# Redesigning a minibinder against TonB

Our target is a TonB protein from Burkholderiales, possibly just one domain of it. Our binder is a small, largely helical protein of 68 residues.

Target sequence: MTRFETTLGRLATWLSLGALAALAGCSVPRPGAQGPTAQPAPSPTQPSGEGARPGAPAPEPAQPKLGPPRPVRNALELRVQAAERLVAANPGRVYLGEVPEPLLAIPVLEVELHANGSIKHIHVLRYPGQARDTVQLAIDALHRAAPFGDVSRMPKPWKFSETFLFNDQRHFKPRTLDQ

Starting binder: QKESKYYNRERAFDIFLRELEKYQRENNDDDDDDDYEKAMIAFLKHEADDPNPKAYKEFAKKYLKRNQ

This is the structural model for those sequences.
């Protein structure tokens, strides 16, 4: 039985504000992100991402467990939920705030899904010109965040893409949430 | 010494992404996300064929004008 780190979804409190960088004519500041441990654990158990059993009763208010994803009705809902789950499932591997300039690497991945929202296939749409290990970091992050929500109500093909904005600490921000 | 070439590609792609967002924001009542995805895929195809960073900015402007 493989045990993933019970990531503390401290980023789950992030949902409300997503400070969007207005790109019109602004210089991009350089946030100093912490250097996390990139933990590309193979997902030997399942990509379902349905929260395992709740742990022991949590005395603290911010329990960092991912609940099951909601069914999605269209491509926009899928992209947004997938990006939110990417952040929530990858604490210590993501950053908040302004996207730095320059970025270390910008891989773009496409994820095909089964009807229940589990990962069927991941295609690399763009390999960055440097720091190509960020591709695997993004792949591992996707596996941590799966499943992405039941897509059976959407027309096929069931897929989404995400652009991973990696800073020089190899933390990412999904471009979907940079607005 | 190939790092400088790859660094230019990342910067050029970042410029493209920023121009794409700017265009969408300034024209959001005309566009939808579907056009954004098509522009992204077209740019990725162009990047593979012509890795000239100077051309990335011109490609973004041309593609996003919808006057082509």
């Amino acid at each position: 039985m493989t045990r993933f780190e019970t990531t503390l979804g401290r980023l789950a409190t992030w949902l409300s504000l997503g400070a969007l960088a207005a790109l019109a004519g602004c210089s991009v500041p350089r946030p100093g992100a912490q250097g996390p441990t990139a933990q590309p654990a193979p997902s030997p158990t399942q990509p379902s991402g349905e929260g395992a059993r709740p742990g022991a009763p949590a005395p603290e208010p911010a329990q960092p467990k991912l609940g099951p994803p909601r069914p999605v009705r269209n491509a926009l809902e899928l992209r947004v939920q997938a990006a939110e789950r990417l952040v929530a499932a990858n604490p210590g591997r993501v950053y908040l705030g302004e996207v730095p300039e320059p970025l270390l690497a910008i891989p773009v991945l496409e994820v095909e899904l089964h009807a229940n929202g589990s990962i069927k296939h991941i295609h690399v749409l763009r390999y960055p010109g440097q720091a190509r290990d960020t591709v695997q970091l993004a792949i591992d992050a996707l596996h941590r965040a799966a499943p992405f929500g039941d897509v059976s109500r959407m027309p096929k093909p069931w897929k989404f893409s995400e652009t991973f904005l990696f800073n020089d600490q190899r933390h990412f921000k999904p471009r979907t949430l940079d607005q | 010494q190939k790092e400088s070439k790859y660094y230019n590609r990342e910067r050029a792609f970042d410029i493209f992404l920023r121009e794409l967002e700017k265009y969408q924001r300034e024209n959001n009542d005309d566009d939808d996300d579907d056009d954004y995805e098509k522009a992204m895929i077209a740019f990725l195809k162009h990047e593979a064929d012509d890795p000239n960073p100077k051309a990335y900015k011109e490609f973004a402007k041309k593609y996003l004008k919808r006057n082509q």

Let's look at the site. The target's strands offer hydrophobic side chains, Val108 and Leu125, alongside Glu110, Arg126 and Ser161. Its loops contribute the stretches from Glu101 to Ile106 and from Tyr127 to Gln130, and its helices supply Ala75, Leu76, Arg79 and Arg175.

The starting binder meets this surface mainly with its first two helices. On helix 1, Glu10 forms a salt bridge with the target's Arg126 and hydrogen bonds to the backbone of Ile106 and Gly129, while Phe13 rests against Ile106, Val108 and Arg126. Further along, the binder's Leu17 and Glu21 meet the target's Arg175, as does Tyr36 from helix 2.

Every structure and effect we discuss comes from computational prediction, and none has been confirmed by experiment. Each mutant is compared with the best design so far, which we call the working design. Mutation names always refer to the binder.

## I15K

We begin with I15K, on helix 1, and predicted binding is stronger. Neither the isoleucine nor the lysine keeps a steady contact with the target. The binder does settle into a different pose, in which its Tyr7 gains contacts with the target's Leu103, Leu104 and Gln130. The benefit may come from that closer fit, though the contacts don't tell us why a lysine here would bring it about. I15K is carried forward.

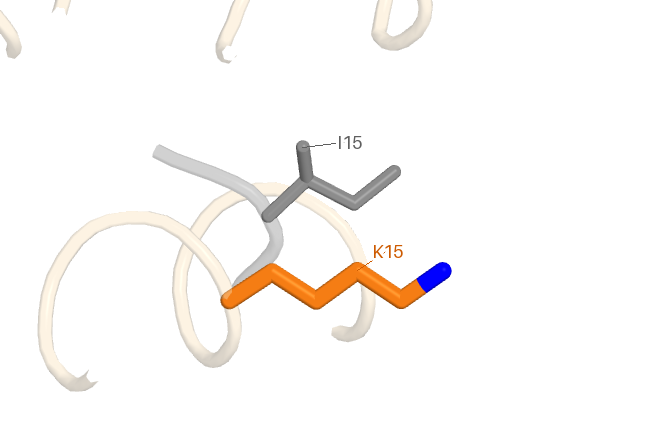
I15K, with the old side chain in gray and the new one in orange; target residues, blue in these close-ups, are too distant to be drawn here. Each close-up shows one of several predicted models, with close polar atoms joined by dashes; only those that persist from model to model count as bonds in the text.

## Y36G

Y36G strips the side chain from a tyrosine in helix 2, and the mutant ranks better. Tyr36 hydrogen bonds to the target's Arg175, whereas glycine makes no lasting contact. But watch its neighbor: the binder's Glu37 now forms a salt bridge with that same arginine. Plausibly, removing the ring lets Arg175 exchange a neutral partner for a charged one. The working design now includes Y36G.

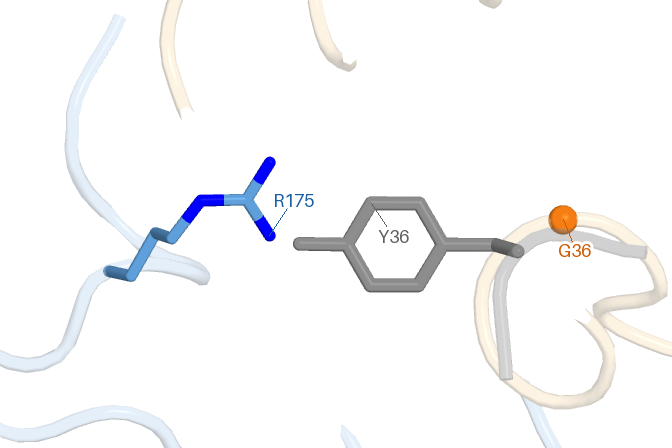
Y36G beside the target's Arg175.

## E37D and K45D

Put E37D and K45D together in helix 2, and the binder is predicted to bind much more weakly. Glu37 lies against the target's Arg79, hydrogen bonds to Ser161 and pairs with Arg175. In a shifted pose, Asp37 still reaches all of them, making salt bridges with the arginines.

Lys45 pairs with the target's Glu110 and leans on Leu125, although it also sits near the like-charged Lys159. Asp45 gives up those contacts and only grazes Arg126. Elsewhere, the binder's Asp34 lets go of the target's Ala75 and Arg79, and Ile41 leaves Ser161. Reversing a charge next to Glu110 looks costly, but this mutant can't apportion the loss. We keep neither mutation.

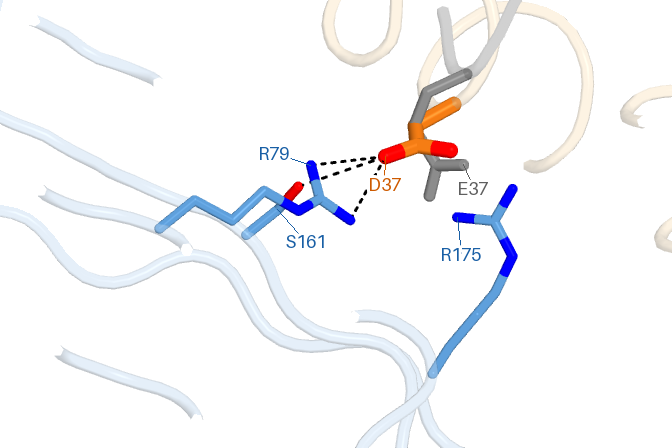
E37D with the target's Arg79, Ser161 and Arg175, the old binder laid onto the new pose.

## E10R and E21M

Next come E10R and E21M, both on helix 1, and this mutant is far inferior by the score. Glu10 ties together the target's Arg126 and the backbone of Ile106 and Gly129, while Glu21 pairs with Arg175. The mutant can't be placed reliably on the target, so we have no new contacts to read. Arginine would bring a positive charge to Arg126, and methionine would leave Arg175 with less negative charge nearby. Either could explain the loss, and both are dropped.

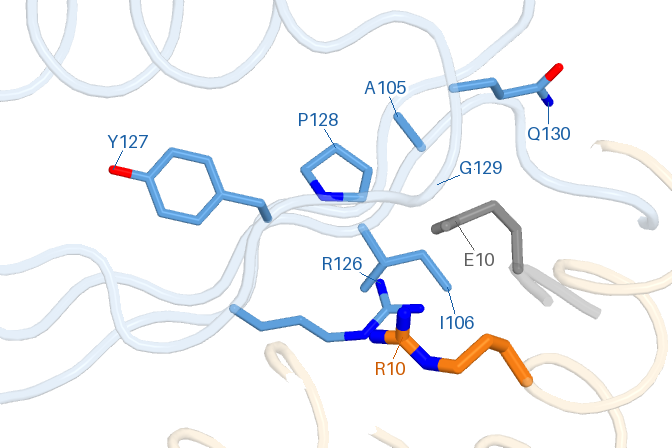
E10R laid onto the earlier pose, near the target's Ala105, Ile106 and Arg126 through Gln130.

## E37D

What about E37D alone? It is predicted to weaken binding greatly. The glutamate's contacts with the target's Arg79, Ser161 and Arg175 give way to an aspartate with no stable partner. As the pose moves, the binder's Asp34 loses Ala75 and Arg79, and Ile41 loses Leu125. New contacts from the binder's Leu17 to Arg175 and from Leu44 to Leu125 and Arg126 apparently don't compensate.

The charge is unchanged, so we suspect length. Aspartate is one carbon shorter, and it can reach these partners, as it does alongside K45D, but perhaps only at a cost to the surrounding fit. Glu37 stays.

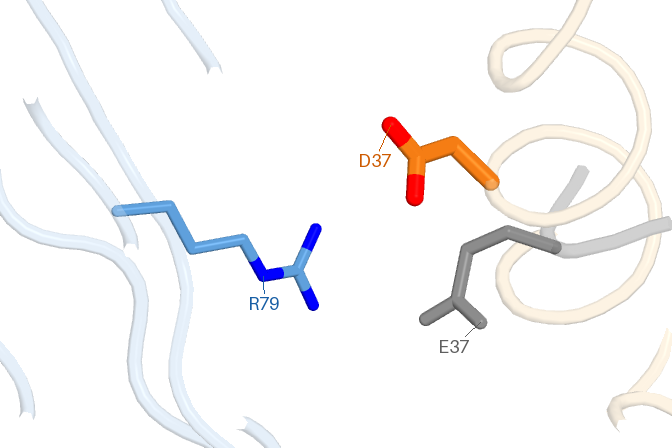
E37D near the target's Arg79, with the old binder laid onto the new pose.

## Y7R and D34N

With Y7R in helix 1 and D34N in the loop before helix 2, predicted binding is weaker. Tyr7 sits against the target's Pro102 and Gln130. Arg7 keeps Pro102, hydrogen bonds to the backbone of Leu103 and forms a salt bridge with Asp168, which looks like a reasonable exchange.

Asp34, however, nestles against the target's Ala75 and Leu76 and pairs with Arg79, and neutral Asn34 holds none of these. The binder's Leu44 picks up Leu125 and Arg126. The missing charge at position 34 is a plausible cause, but neither mutation is isolated. The working design stands.

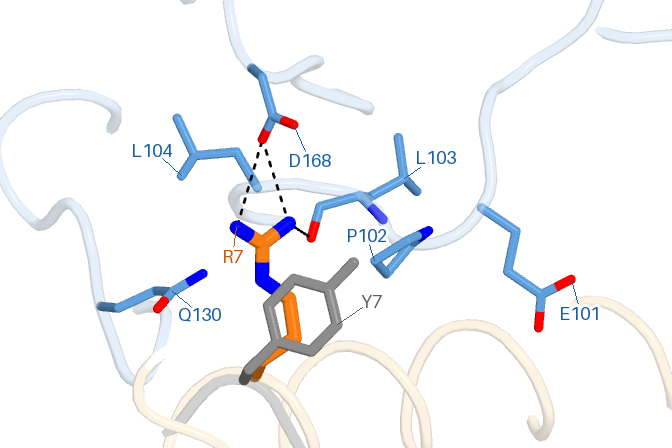
Y7R among the target's Glu101 through Leu104, Gln130 and Asp168.

## E37D and P53E

Pairing E37D with P53E gives a mutant that ranks far worse. Position 53, in helix 3, has no persistent target contact as either proline or glutamate. Asp37 merely brushes the target's Arg79, without the glutamate's bonds to Ser161 and Arg175. Again the pose shifts, the binder's Asp34 loses Ala75 and Arg79, and Ile41 loses Leu125. This resembles E37D alone, so we learn little about P53E, and we take neither.

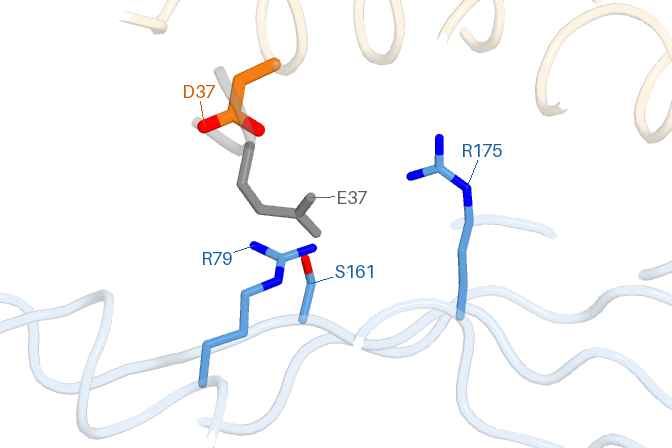
E37D with the target's Arg79, Ser161 and Arg175.

## Y6Q

Y6Q, early in helix 1, makes predicted binding much weaker. Tyr6 has only light contact with the target's Gly129 and Gln130, yet with glutamine there, no dependable pose emerges. So faint a contact doesn't explain so large a loss. The ring may help shape this end of the binder, but that is conjecture. We retain the tyrosine.

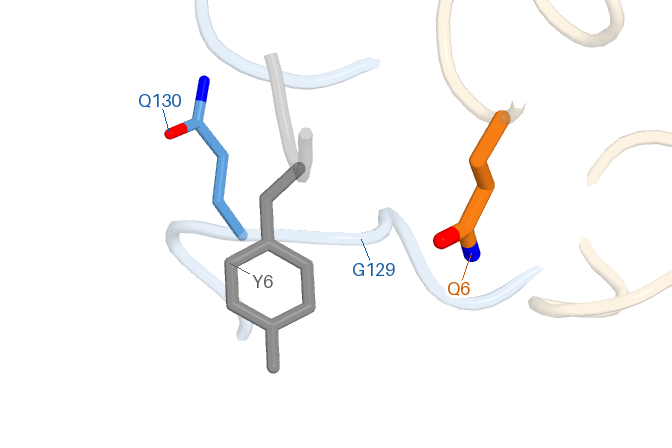
Y6Q laid onto the earlier pose, beside the target's Gly129 and Gln130.

## D34Y and A48M

Now two loop mutations, D34Y and A48M, and the result is far inferior by the score. Asp34 contacts the target's Ala75, Leu76 and Arg79, while Ala48 just skims Leu125 and Arg126. The mutant's placement is too uncertain to give contacts. Tyrosine, like asparagine, removes the charge that pairs with Arg79, and both new side chains add bulk that may not fit. We can't separate these effects, and the pair is set aside.

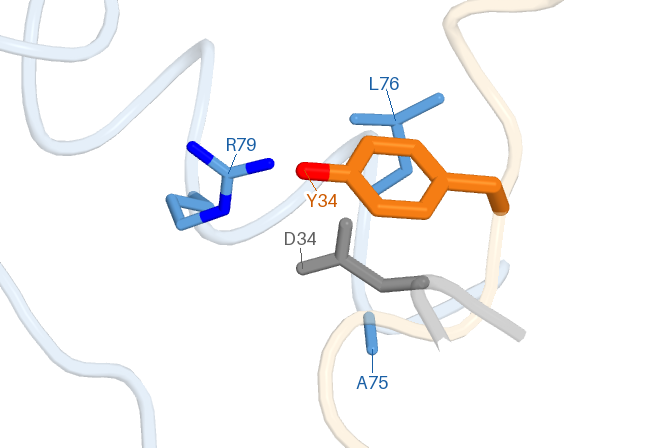
D34Y laid onto the earlier pose, near the target's Ala75, Leu76 and Arg79.

## A48G

The A48G mutant is predicted to bind far more weakly. Glycine loses alanine's slight touch on the target's Leu125 and Arg126, and the pose changes. The binder's Glu37 stays against Ser161 but loses its hydrogen bond there and its salt bridge with Arg175. Ile41 also leaves Ser161, while the binder's Asp14 gains Leu103.

Why would a methyl group matter so much? Glycine frees the backbone, so alanine may help hold helix 2 in position from the adjoining loop. Ala48 remains.

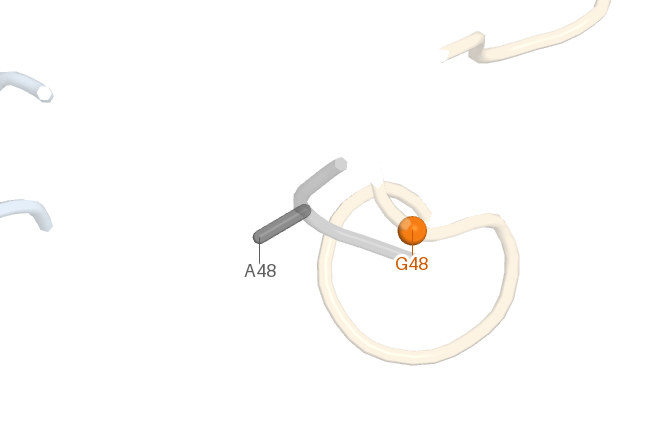
A48G, with the old binder laid onto the new pose and no target residue close enough to draw.

## L17F and E21D

Back on helix 1, L17F with E21D ranks much worse. Leu17 rests on the target's Arg175, and Phe17 keeps that contact while adding Ile106 and Leu165. Asp21 preserves the glutamate's salt bridge to Arg175. The pose shifts, but these contacts don't account for the decline. Notice that a richer set of contacts needn't mean a better prediction. Neither mutation goes forward.

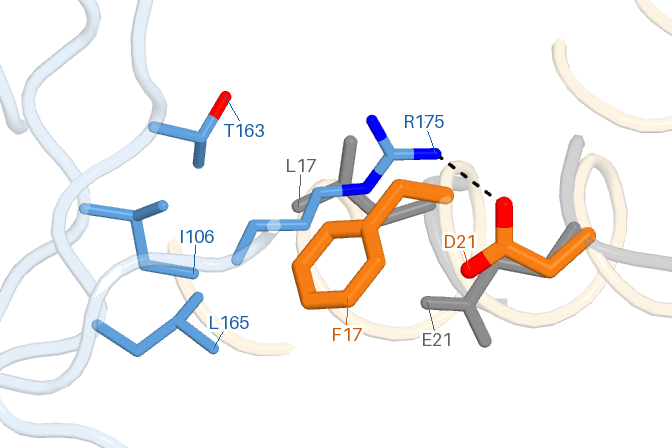
L17F and E21D with the target's Ile106, Thr163, Leu165 and Arg175.

## F13Q and L17V

F13Q and L17V, a turn apart on helix 1, are together predicted to weaken binding sharply. Phe13 covers the target's Ile106, Val108 and Arg126, and Leu17 lies along Arg175. The mutant finds no trustworthy binding arrangement. Polar glutamine is probably a poor match for that hydrophobic patch, and valine is shorter than leucine and less comfortable in a helix. Either or both may be responsible, and the working design is unchanged.

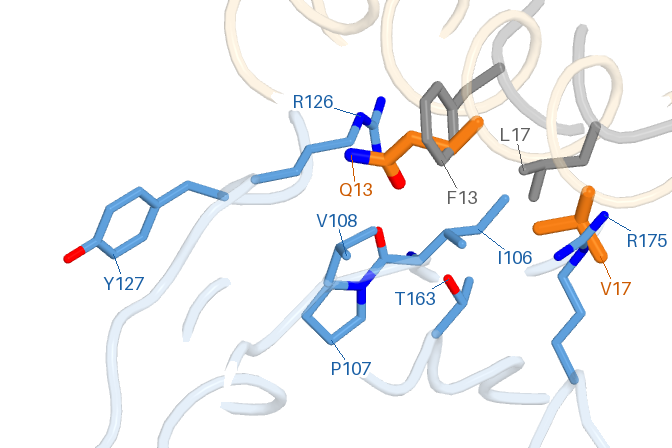
F13Q and L17V laid onto the earlier pose, near target residues including Ile106, Val108, Arg126 and Arg175.

## L20F

For L20F, also on helix 1, predicted binding is far weaker. Leu20 is only marginally in contact with the target's Arg175, and the phenylalanine mutant has no well-defined pose. The contacts offer little explanation, though a larger, rigid ring might crowd the arginine or disturb the binder's own core. We stay with leucine.

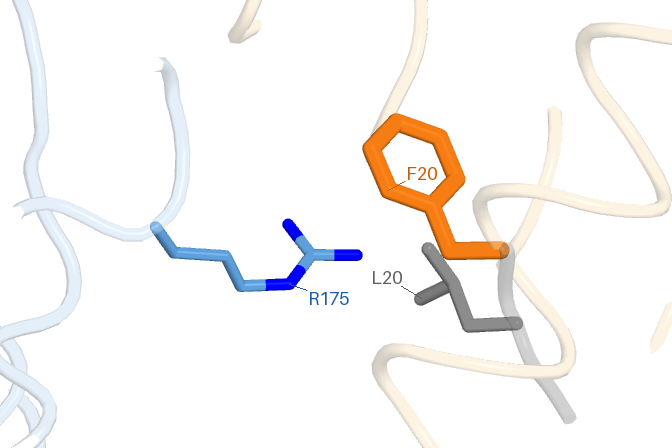
L20F laid onto the earlier pose, beside the target's Arg175.

## D33N

D33N removes a charge from the loop before helix 2, and the mutant ranks worse. Asp33 grazes the target's Ala75, and Asn33 grazes Leu76 instead. The larger changes lie elsewhere: the binder's Asp34 loses Ala75 and its salt bridge with Arg79, and Lys45 loses Leu125. We might infer that Asp33 helps present its neighbor to the target. The aspartate is kept.

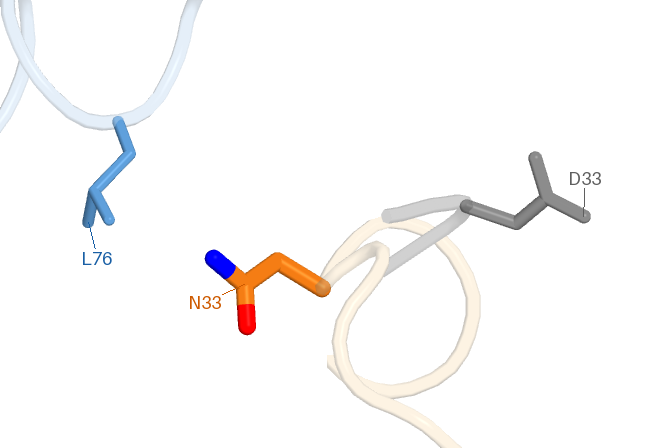
D33N near the target's Leu76, with the old binder laid onto the new pose.

## Q1N and I41V

Combine Q1N, at the binder's amino terminus, with I41V in helix 2, and the mutant is predicted to bind more tightly. Position 1 has no steady target partner before or after. Ile41 touches the target's Leu125 and Ser161, while the smaller Val41 touches only Leu125. Trimming a methyl group may let the helix sit more comfortably, but the contacts show no obvious gain, and we can't credit either mutation alone. Both join the working design.

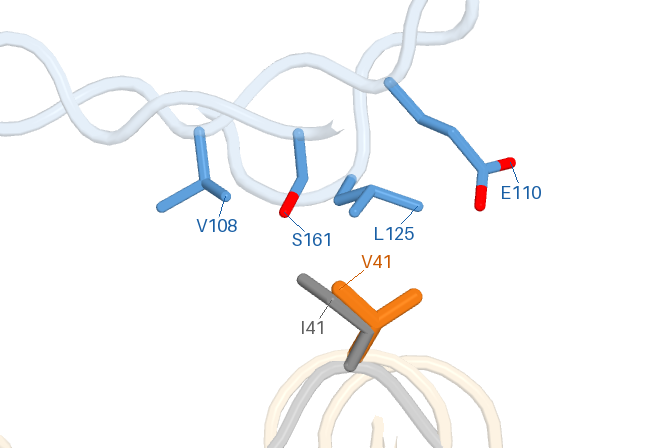
I41V among the target's Val108, Glu110, Leu125 and Ser161.

## V41K

V41K is predicted to weaken binding substantially. Valine rests on the target's Leu125, whereas lysine finds no consistent contact. The binder shifts, and its Asp34 loses Ala75, Leu76 and Arg79. Its Arg9 gains a hydrogen bond to the backbone of the target's Tyr127, and its Leu44 and Glu47 engage Arg126, evidently without making up the difference. A long, charged side chain seems ill suited to a spot that accepts isoleucine or valine. Val41 stays.

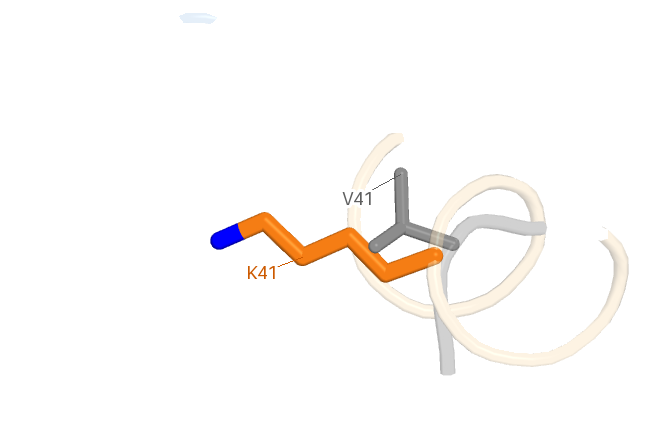
V41K, with the old binder laid onto the new pose and no target residue near enough to show.

## The final design

Our best design carries Q1N, I15K, Y36G and I41V. It ranks far better than the starting binder, and its interface is predicted with confidence.

Final binder: NKESKYYNRERAFDKFLRELEKYQRENNDDDDDDDGEKAMVAFLKHEADDPNPKAYKEFAKKYLKRNQ

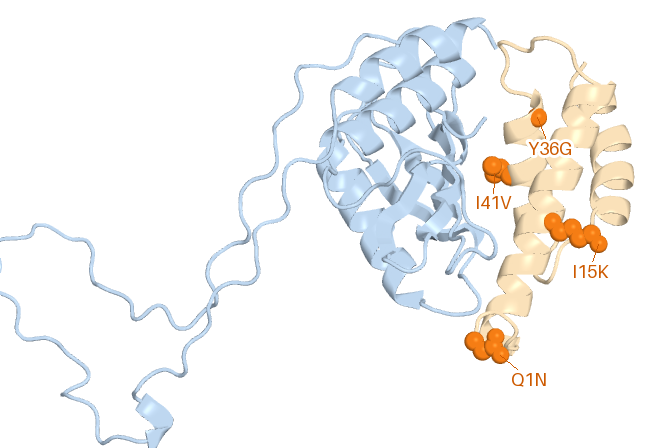
The whole final complex, with the target in pale blue, the binder in pale orange and the side chains that differ from the start as orange spheres.

## What this target wants

The predictions favor a binder that meets the target's arginines with acidic side chains. In the final model, the binder's Glu10 pairs with Arg126 and binds nearby backbone, Asp34 pairs with Arg79, and Glu21 and Glu37 share Arg175. The evidence is most direct at position 37, where glutamate is strongly preferred to aspartate. Glycine at 36 appears to give it access, and aspartate is favored at 33.

Hydrophobic contacts complete the fit: the binder's Phe13 on Ile106 and Val108, Leu17 on Arg175, Leu44 on Val108, and a compact, nonpolar residue at 41 on Leu125. The binder's Tyr7 lies along the loop around Pro102, while its Lys2, Arg11 and Lys45 pair with the target's Asp168, Glu101 and Glu110, respectively. Several of these preferences rest only on modelled contacts or paired mutations. Away from the target, lysine is favored over isoleucine at 15.

The predictions argue against removing the acidic partners, shortening Glu37 or putting lysine at 41. They also favor leaving Tyr6, Leu20 and Ala48 alone: each has little contact with the target, yet Y6Q, L20F and A48G each bring a large loss in predicted binding.